# Minibinder mutants against virulence-associated protein A

The target is bacterial virulence-associated protein A.

Target sequence: MARKGMKIGMSPSHPGSFIKTEILDELGLSITKAGAILGVRRATFSDLVHEKTALSPEMALRLEKAFHLKMEMLLQMQAWYDSTKMRKQARKIKIEPFVPA

Starting binder sequence: SVPGKIEFLNQFYLFKFAIQDLYENPEKVEELKKFIKRFYELVPKFTKDEEIIRKAKDVKKIKDYDESVAKLYKILKELHKNFKENYREERRQ

All structures and binding outcomes described here are computed predictions, and none has been measured experimentally.

## Tyr13Lys

Would you rate the binder replacement Tyr13Lys as positive, negative or null for affinity? Negative, the prediction says, so the starting binder remains the parent sequence, the best design so far on which each mutant is built.

Tyr13, in the binder's first helix, rests against the target's Phe18, Met73 and Met77. Lysine reaches the same residues, but probably pays a price for bringing a charge into such nonpolar surroundings.

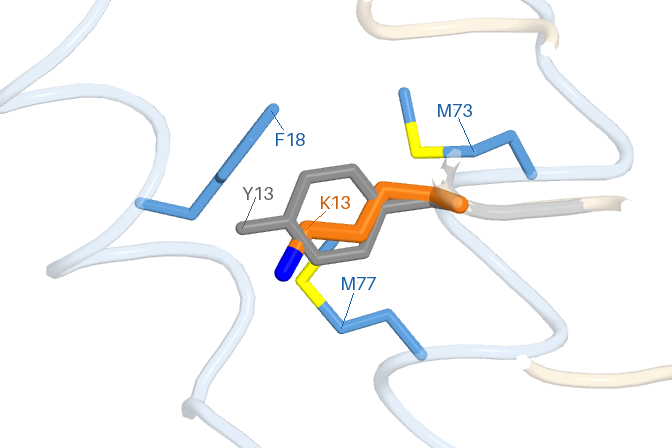
Tyr13Lys is shown with the old side chain in gray, the new one in orange, and target residues Phe18, Met73 and Met77 in blue. Dashes in these pictures mark polar contacts in a single prediction; some don't hold up in repeat predictions, and the text doesn't count them.

## Asn10Asp+Val69Ala

Would you expect Asn10Asp+Val69Ala to destabilise the complex? Yes, it is predicted to be greatly destabilised, and the pair is dropped.

Binder Asn10, in the first helix, hydrogen-bonds to the target's loop backbone at His68 and Lys70, while binder Val69, in the fourth helix, touches target Met6. The mutant cannot be placed reliably on the target, so its contacts are unknown. Aspartate lacks asparagine's hydrogen-bond donor and alanine offers less nonpolar surface than valine; either could contribute.

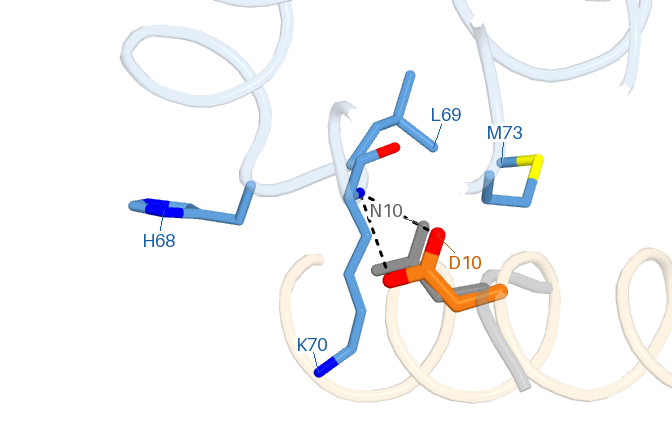
Asn10Asp is shown with target residues His68, Leu69, Lys70 and Met73.

## Leu14Lys

Does Leu14Lys damage binding to the target? It doesn't; predicted binding holds steady, and the parent sequence is unchanged.

Leu14, in the binder's first helix, leans on target Met73, whereas lysine finds no lasting partner. The salt bridge from binder Lys5 to target Glu26 also disappears. Neither contact seems essential.

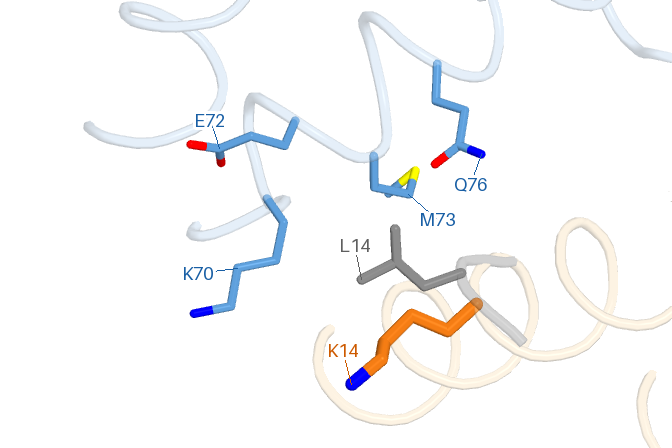
Leu14Lys is shown with target residues Lys70, Glu72, Met73 and Gln76.

## Phe12Pro

Is binding preserved in the Phe12Pro mutant? No, it is predicted to be sharply reduced, so phenylalanine stays.

Binder Phe12 has no persistent target contact, yet the mutant yields no trustworthy bound arrangement. Proline lacks the backbone NH that a helix needs, so it probably distorts the first helix, which presents much of the binding surface.

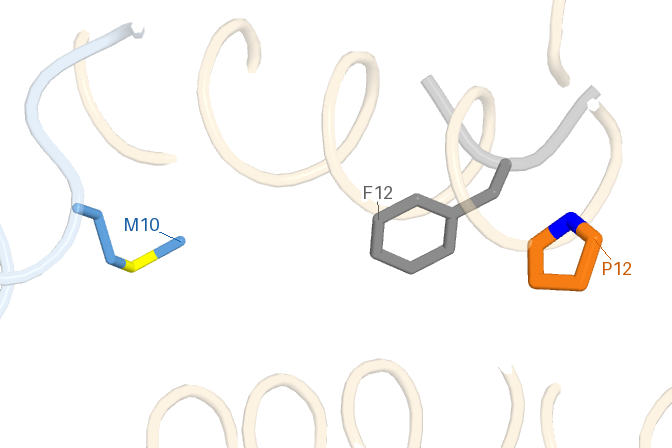
Phe12Pro is shown with target residue Met10.

## Asp21Leu

Compared with the parent sequence, does Asp21Leu improve binding? No, predicted binding is on a par, and the replacement is not kept.

Position 21 lies in the binder's first helix, but neither aspartate nor leucine engages the target consistently. Extra nonpolar surface presumably earns nothing without a partner.

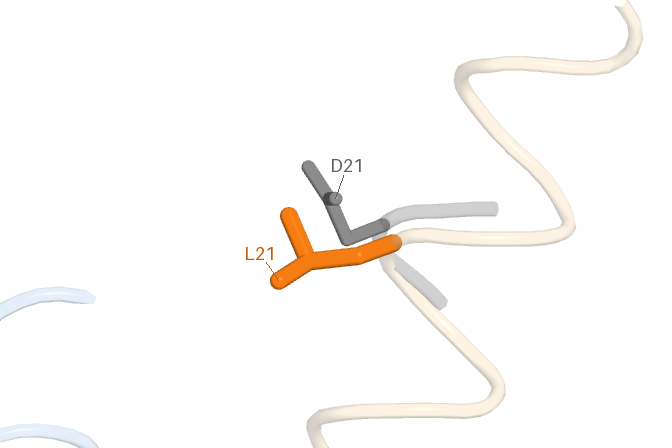
Asp21Leu is shown with no target residue near enough to draw.

## Lys5His+Leu9Arg

Is Lys5His+Leu9Arg positive, negative or null for affinity? Negative, by the computation, and neither replacement is carried forward.

In the binder's first helix, Lys5 forms salt bridges with the target's helical Glu22 and Glu26; histidine only grazes target Glu26 and Leu27. Binder Arg9 lies against Glu22, as leucine does, and takes over the salt bridges. Moving the charge pairing thus appears to be no substitute for the original arrangement, though the two replacements cannot be judged separately.

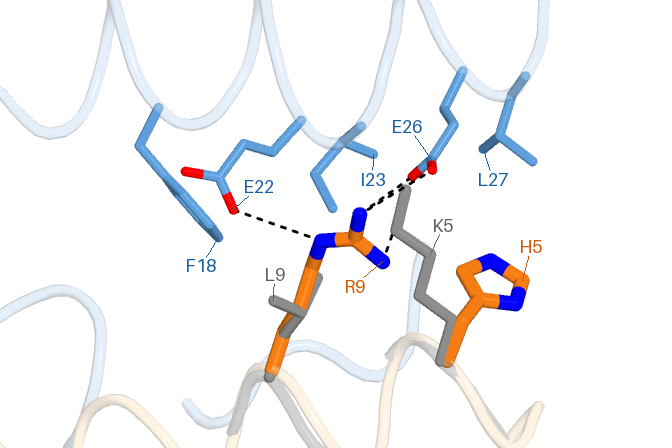
Lys5His+Leu9Arg is shown with target residues Phe18, Glu22, Ile23, Glu26 and Leu27.

## Lys5Tyr

Would you expect Lys5Tyr to destabilise the complex? No, the complex is predicted to be stabilised, and this mutant becomes the parent sequence.

Tyrosine gives up lysine's salt bridges, but lies against target Glu22 and Glu26 and hydrogen-bonds to the side chain and backbone of Glu22. Binder Lys84 gains a salt bridge to that glutamate, while binder Pro26 loses touch with target Arg3. The ring and hydroxyl may suit this acidic patch by adding packing and hydrogen bonds while another residue supplies the charge.

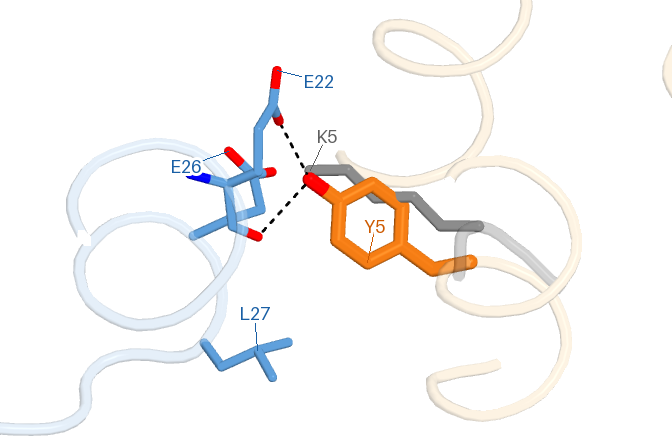
Lys5Tyr is shown with target residues Glu22, Glu26 and Leu27.

## Ile6Asn+Arg91Lys

Does Ile6Asn+Arg91Lys damage binding? It does; modelled binding suffers, and the parent sequence stands.

Ile6, in the binder's first helix, sits against target His68 and Leu69, but asparagine retains only His68. Binder Val2 also parts from target Leu27. In the binder's fourth helix, Lys91 keeps arginine's hydrogen bond to the backbone of target Glu26. Lost nonpolar packing at position 6 is the likelier cause, even though binder Leu9 picks up Leu69, but this mutant does not isolate it.

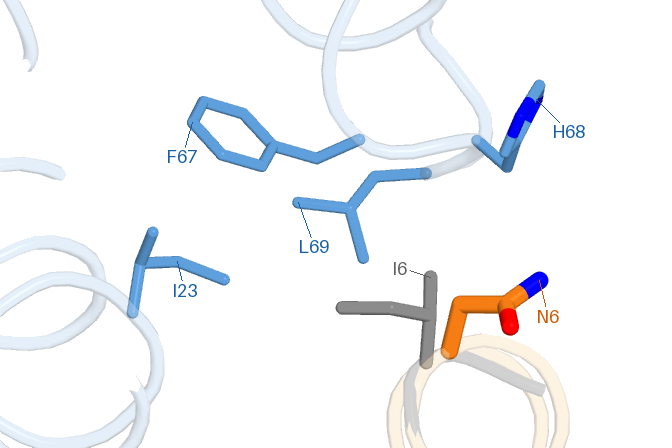
Ile6Asn is shown with target residues Ile23, Phe67, His68 and Leu69.

## Lys16Asn

Is binding preserved in the Lys16Asn mutant? Yes, it is essentially preserved in the prediction, and the parent sequence keeps lysine.

Either side chain at this first-helix position meets Met10 in a target loop. Around that methionine, binder Phe12 and Tyr13 gain contact as Ile19 and Gln20 lose it, perhaps an even trade.

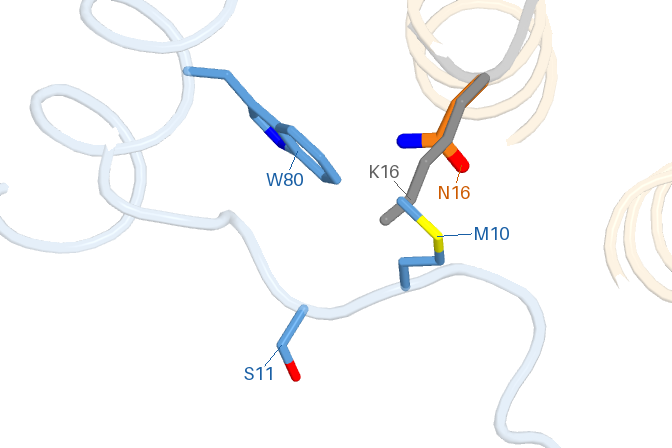
Lys16Asn is shown with target residues Met10, Ser11 and Trp80.

## Phe17Tyr+Arg88Asn

Set beside the parent sequence, does Phe17Tyr+Arg88Asn improve binding? No, predicted binding declines, and the pair is set aside.

Phe17, in the binder's first helix, nestles against target Met73, Gln76 and Met77; tyrosine exchanges Met73 for Trp80. Arg88, in the binder's fourth helix, forms a salt bridge with target Glu26, which the shorter, neutral asparagine scarcely reaches. A hydroxyl on a largely nonpolar surface, the lost charge pair, or both could be responsible.

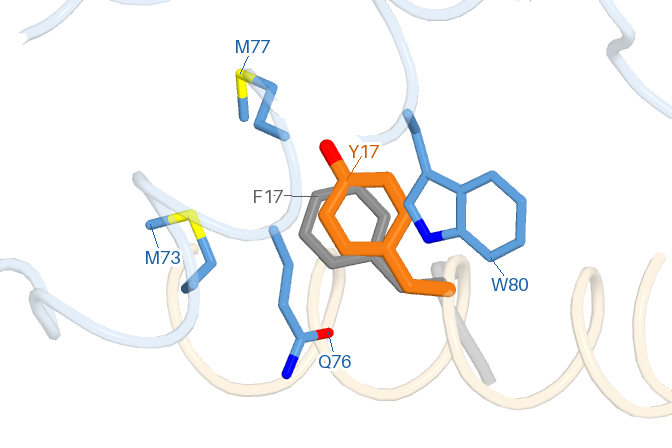
Phe17Tyr is shown with target residues Met73, Gln76, Met77 and Trp80.

## Asn10Ser

How would you rate Asn10Ser for affinity: positive, negative or null? Strongly negative, as modelled, so asparagine is retained.

Binder Asn10 hydrogen-bonds to the backbone of target His68 and Lys70 and fits against Leu69 and Lys70. Serine merely brushes target Lys70 and Met73, and binder Leu14 loses its contact with Met73. Serine is probably too short to reach the loop backbone. A need for asparagine's amide would also fit the Asn10Asp+Val69Ala result.

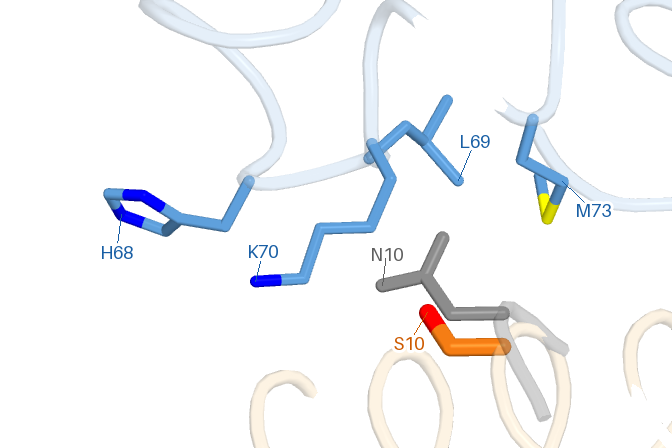
Asn10Ser is shown with target residues His68, Leu69, Lys70 and Met73.

## Leu14Lys with Tyr5 in place

Would you expect Leu14Lys to destabilise the complex now that the parent sequence carries Tyr5? No, computed stability stays about the same, and leucine remains.

Lysine again gives up leucine's contact with target Met73, while binder Tyr23 gains a backbone hydrogen bond to target Arg3. The same outcome in both backgrounds suggests that Leu14 contributes little.

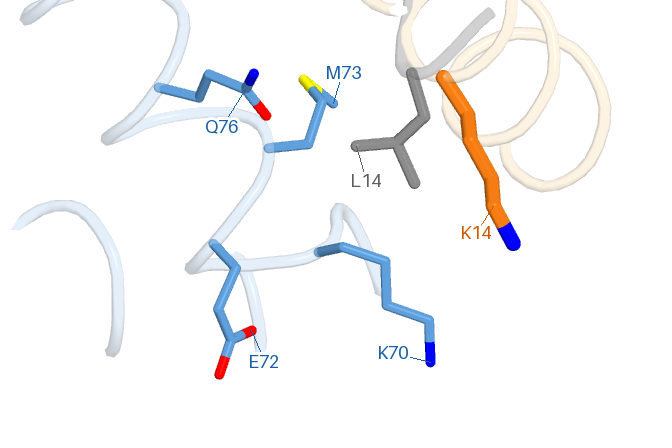
Leu14Lys is shown with target residues Lys70, Glu72, Met73 and Gln76.

## Gln20Asn

Does Gln20Asn damage binding to the target? It doesn't; predicted binding improves, and Asn20 joins Tyr5 in the parent sequence.

From the binder's first helix, both amides touch target Met10 and Trp80. The new contact is a helical turn away, where binder Lys16 hydrogen-bonds to the backbone of target Ser11. A side chain shorter by one methylene may let this target loop settle more snugly.

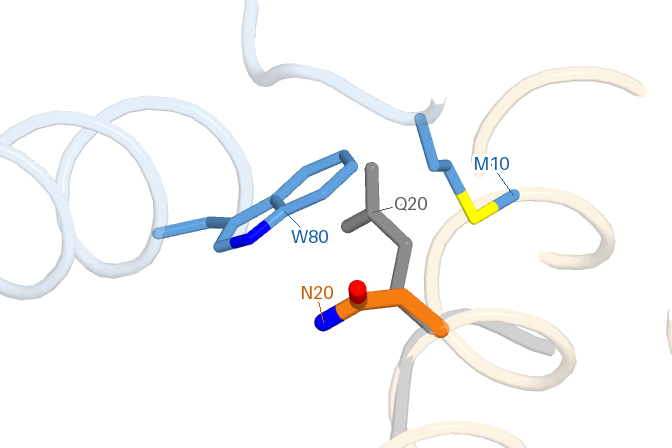
Gln20Asn is shown with target residues Met10 and Trp80.

## Lys84Ala

Is binding preserved in the Lys84Ala mutant? No, it is expected to be reduced, so lysine stays.

Lys84 extends from the binder's fourth helix to form salt bridges with target Glu22 and Glu26. Alanine, short and uncharged, makes no sustained target contact. This single replacement suggests that the acidic patch benefits from a positive partner here.

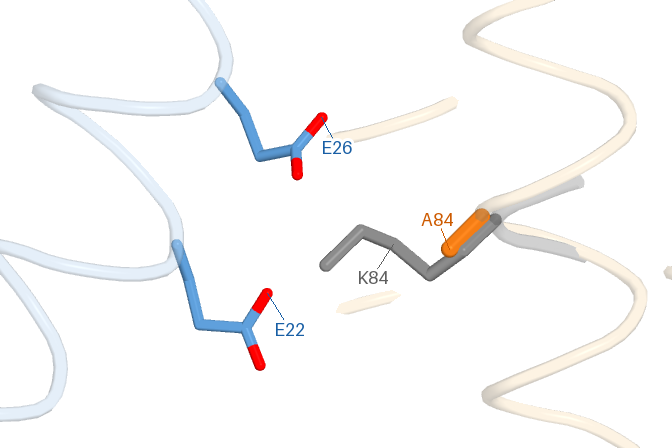
Lys84Ala is shown with target residues Glu22 and Glu26.

## Ile19Phe

Relative to the parent sequence, does Ile19Phe improve binding? No, computed binding declines, and isoleucine is kept.

Both side chains touch target Met10 from the first helix. With phenylalanine, however, binder Lys16 loses its hold on target Met10, Ser11 and Trp80. The larger ring may crowd this region, and new hydrogen bonds from binder Tyr13 to target Glu22 and from binder Tyr73 to the backbone of target Gly9 apparently do not compensate.

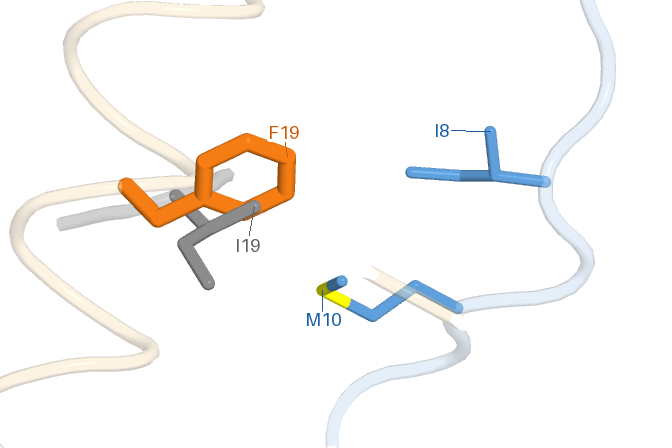
Ile19Phe is shown with target residues Ile8 and Met10.

## Tyr13Met+Tyr87Phe

Would you rate Tyr13Met+Tyr87Phe as positive, negative or null for affinity? Positive, the prediction says, and both replacements enter the parent sequence.

Binder Met13 keeps tyrosine's contacts with target Phe18, Met73 and Met77. In the binder's fourth helix, Tyr87 rests on target Glu26, and phenylalanine reaches Leu27 as well. Binder Leu9 gains target Leu69, while binder Leu14 loses target Met73. Methionine is flexible like lysine but uncharged, which may suit the nonpolar patch, and removing the hydroxyl at position 87 may favor packing against leucine. Neither replacement can be credited alone.

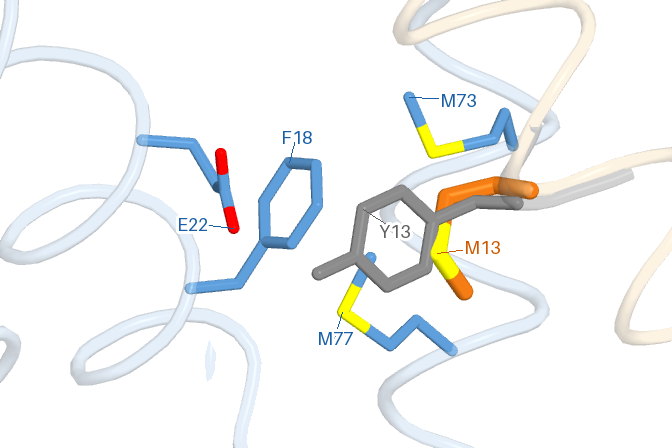
Tyr13Met is shown with target residues Phe18, Glu22, Met73 and Met77.

## Lys5Tyr+Tyr13Met+Gln20Asn+Tyr87Phe

The best design overall carries these four replacements. It is predicted to bind far better than the starting binder, and its interface is modelled with confidence.

Final binder sequence: SVPGYIEFLNQFMLFKFAINDLYENPEKVEELKKFIKRFYELVPKFTKDEEIIRKAKDVKKIKDYDESVAKLYKILKELHKNFKENFREERRQ

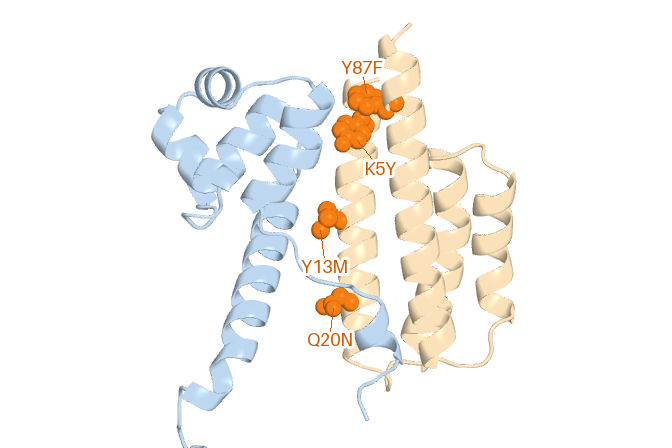
The whole final complex is shown with the target in pale blue, the binder in pale orange, and side chains that differ from the start as orange spheres.

## What this target wants from a binder

The predictions favor an intact first helix carrying most of the interface, supported by the fourth. Binder Asn10 stands out, with an amide that reaches the target backbone at His68 and Lys70.

Against the target's nonpolar Phe18, Leu69, Met73 and Met77, the favored design presents hydrophobic Ile6, Leu9, Met13 and Phe17. Around target Glu22, Glu26 and Leu27, it combines hydrogen bonds from Tyr5, positive charge from Lys84 and Arg88, and the ring of Phe87. The cases for Tyr5 and Lys84 rest on single replacements, while the others rest mainly on pairs. Near target Met10 and Trp80, modest size is favored, with isoleucine at binder position 19 and asparagine at 20. The replacements tried at binder positions 14, 16 and 21 make little predicted difference.

In the binder, the predictions argue against proline within the first helix, replacing Asn10, putting lysine at position 13, adding a bulky ring at 19, and removing the positive side chain at 84.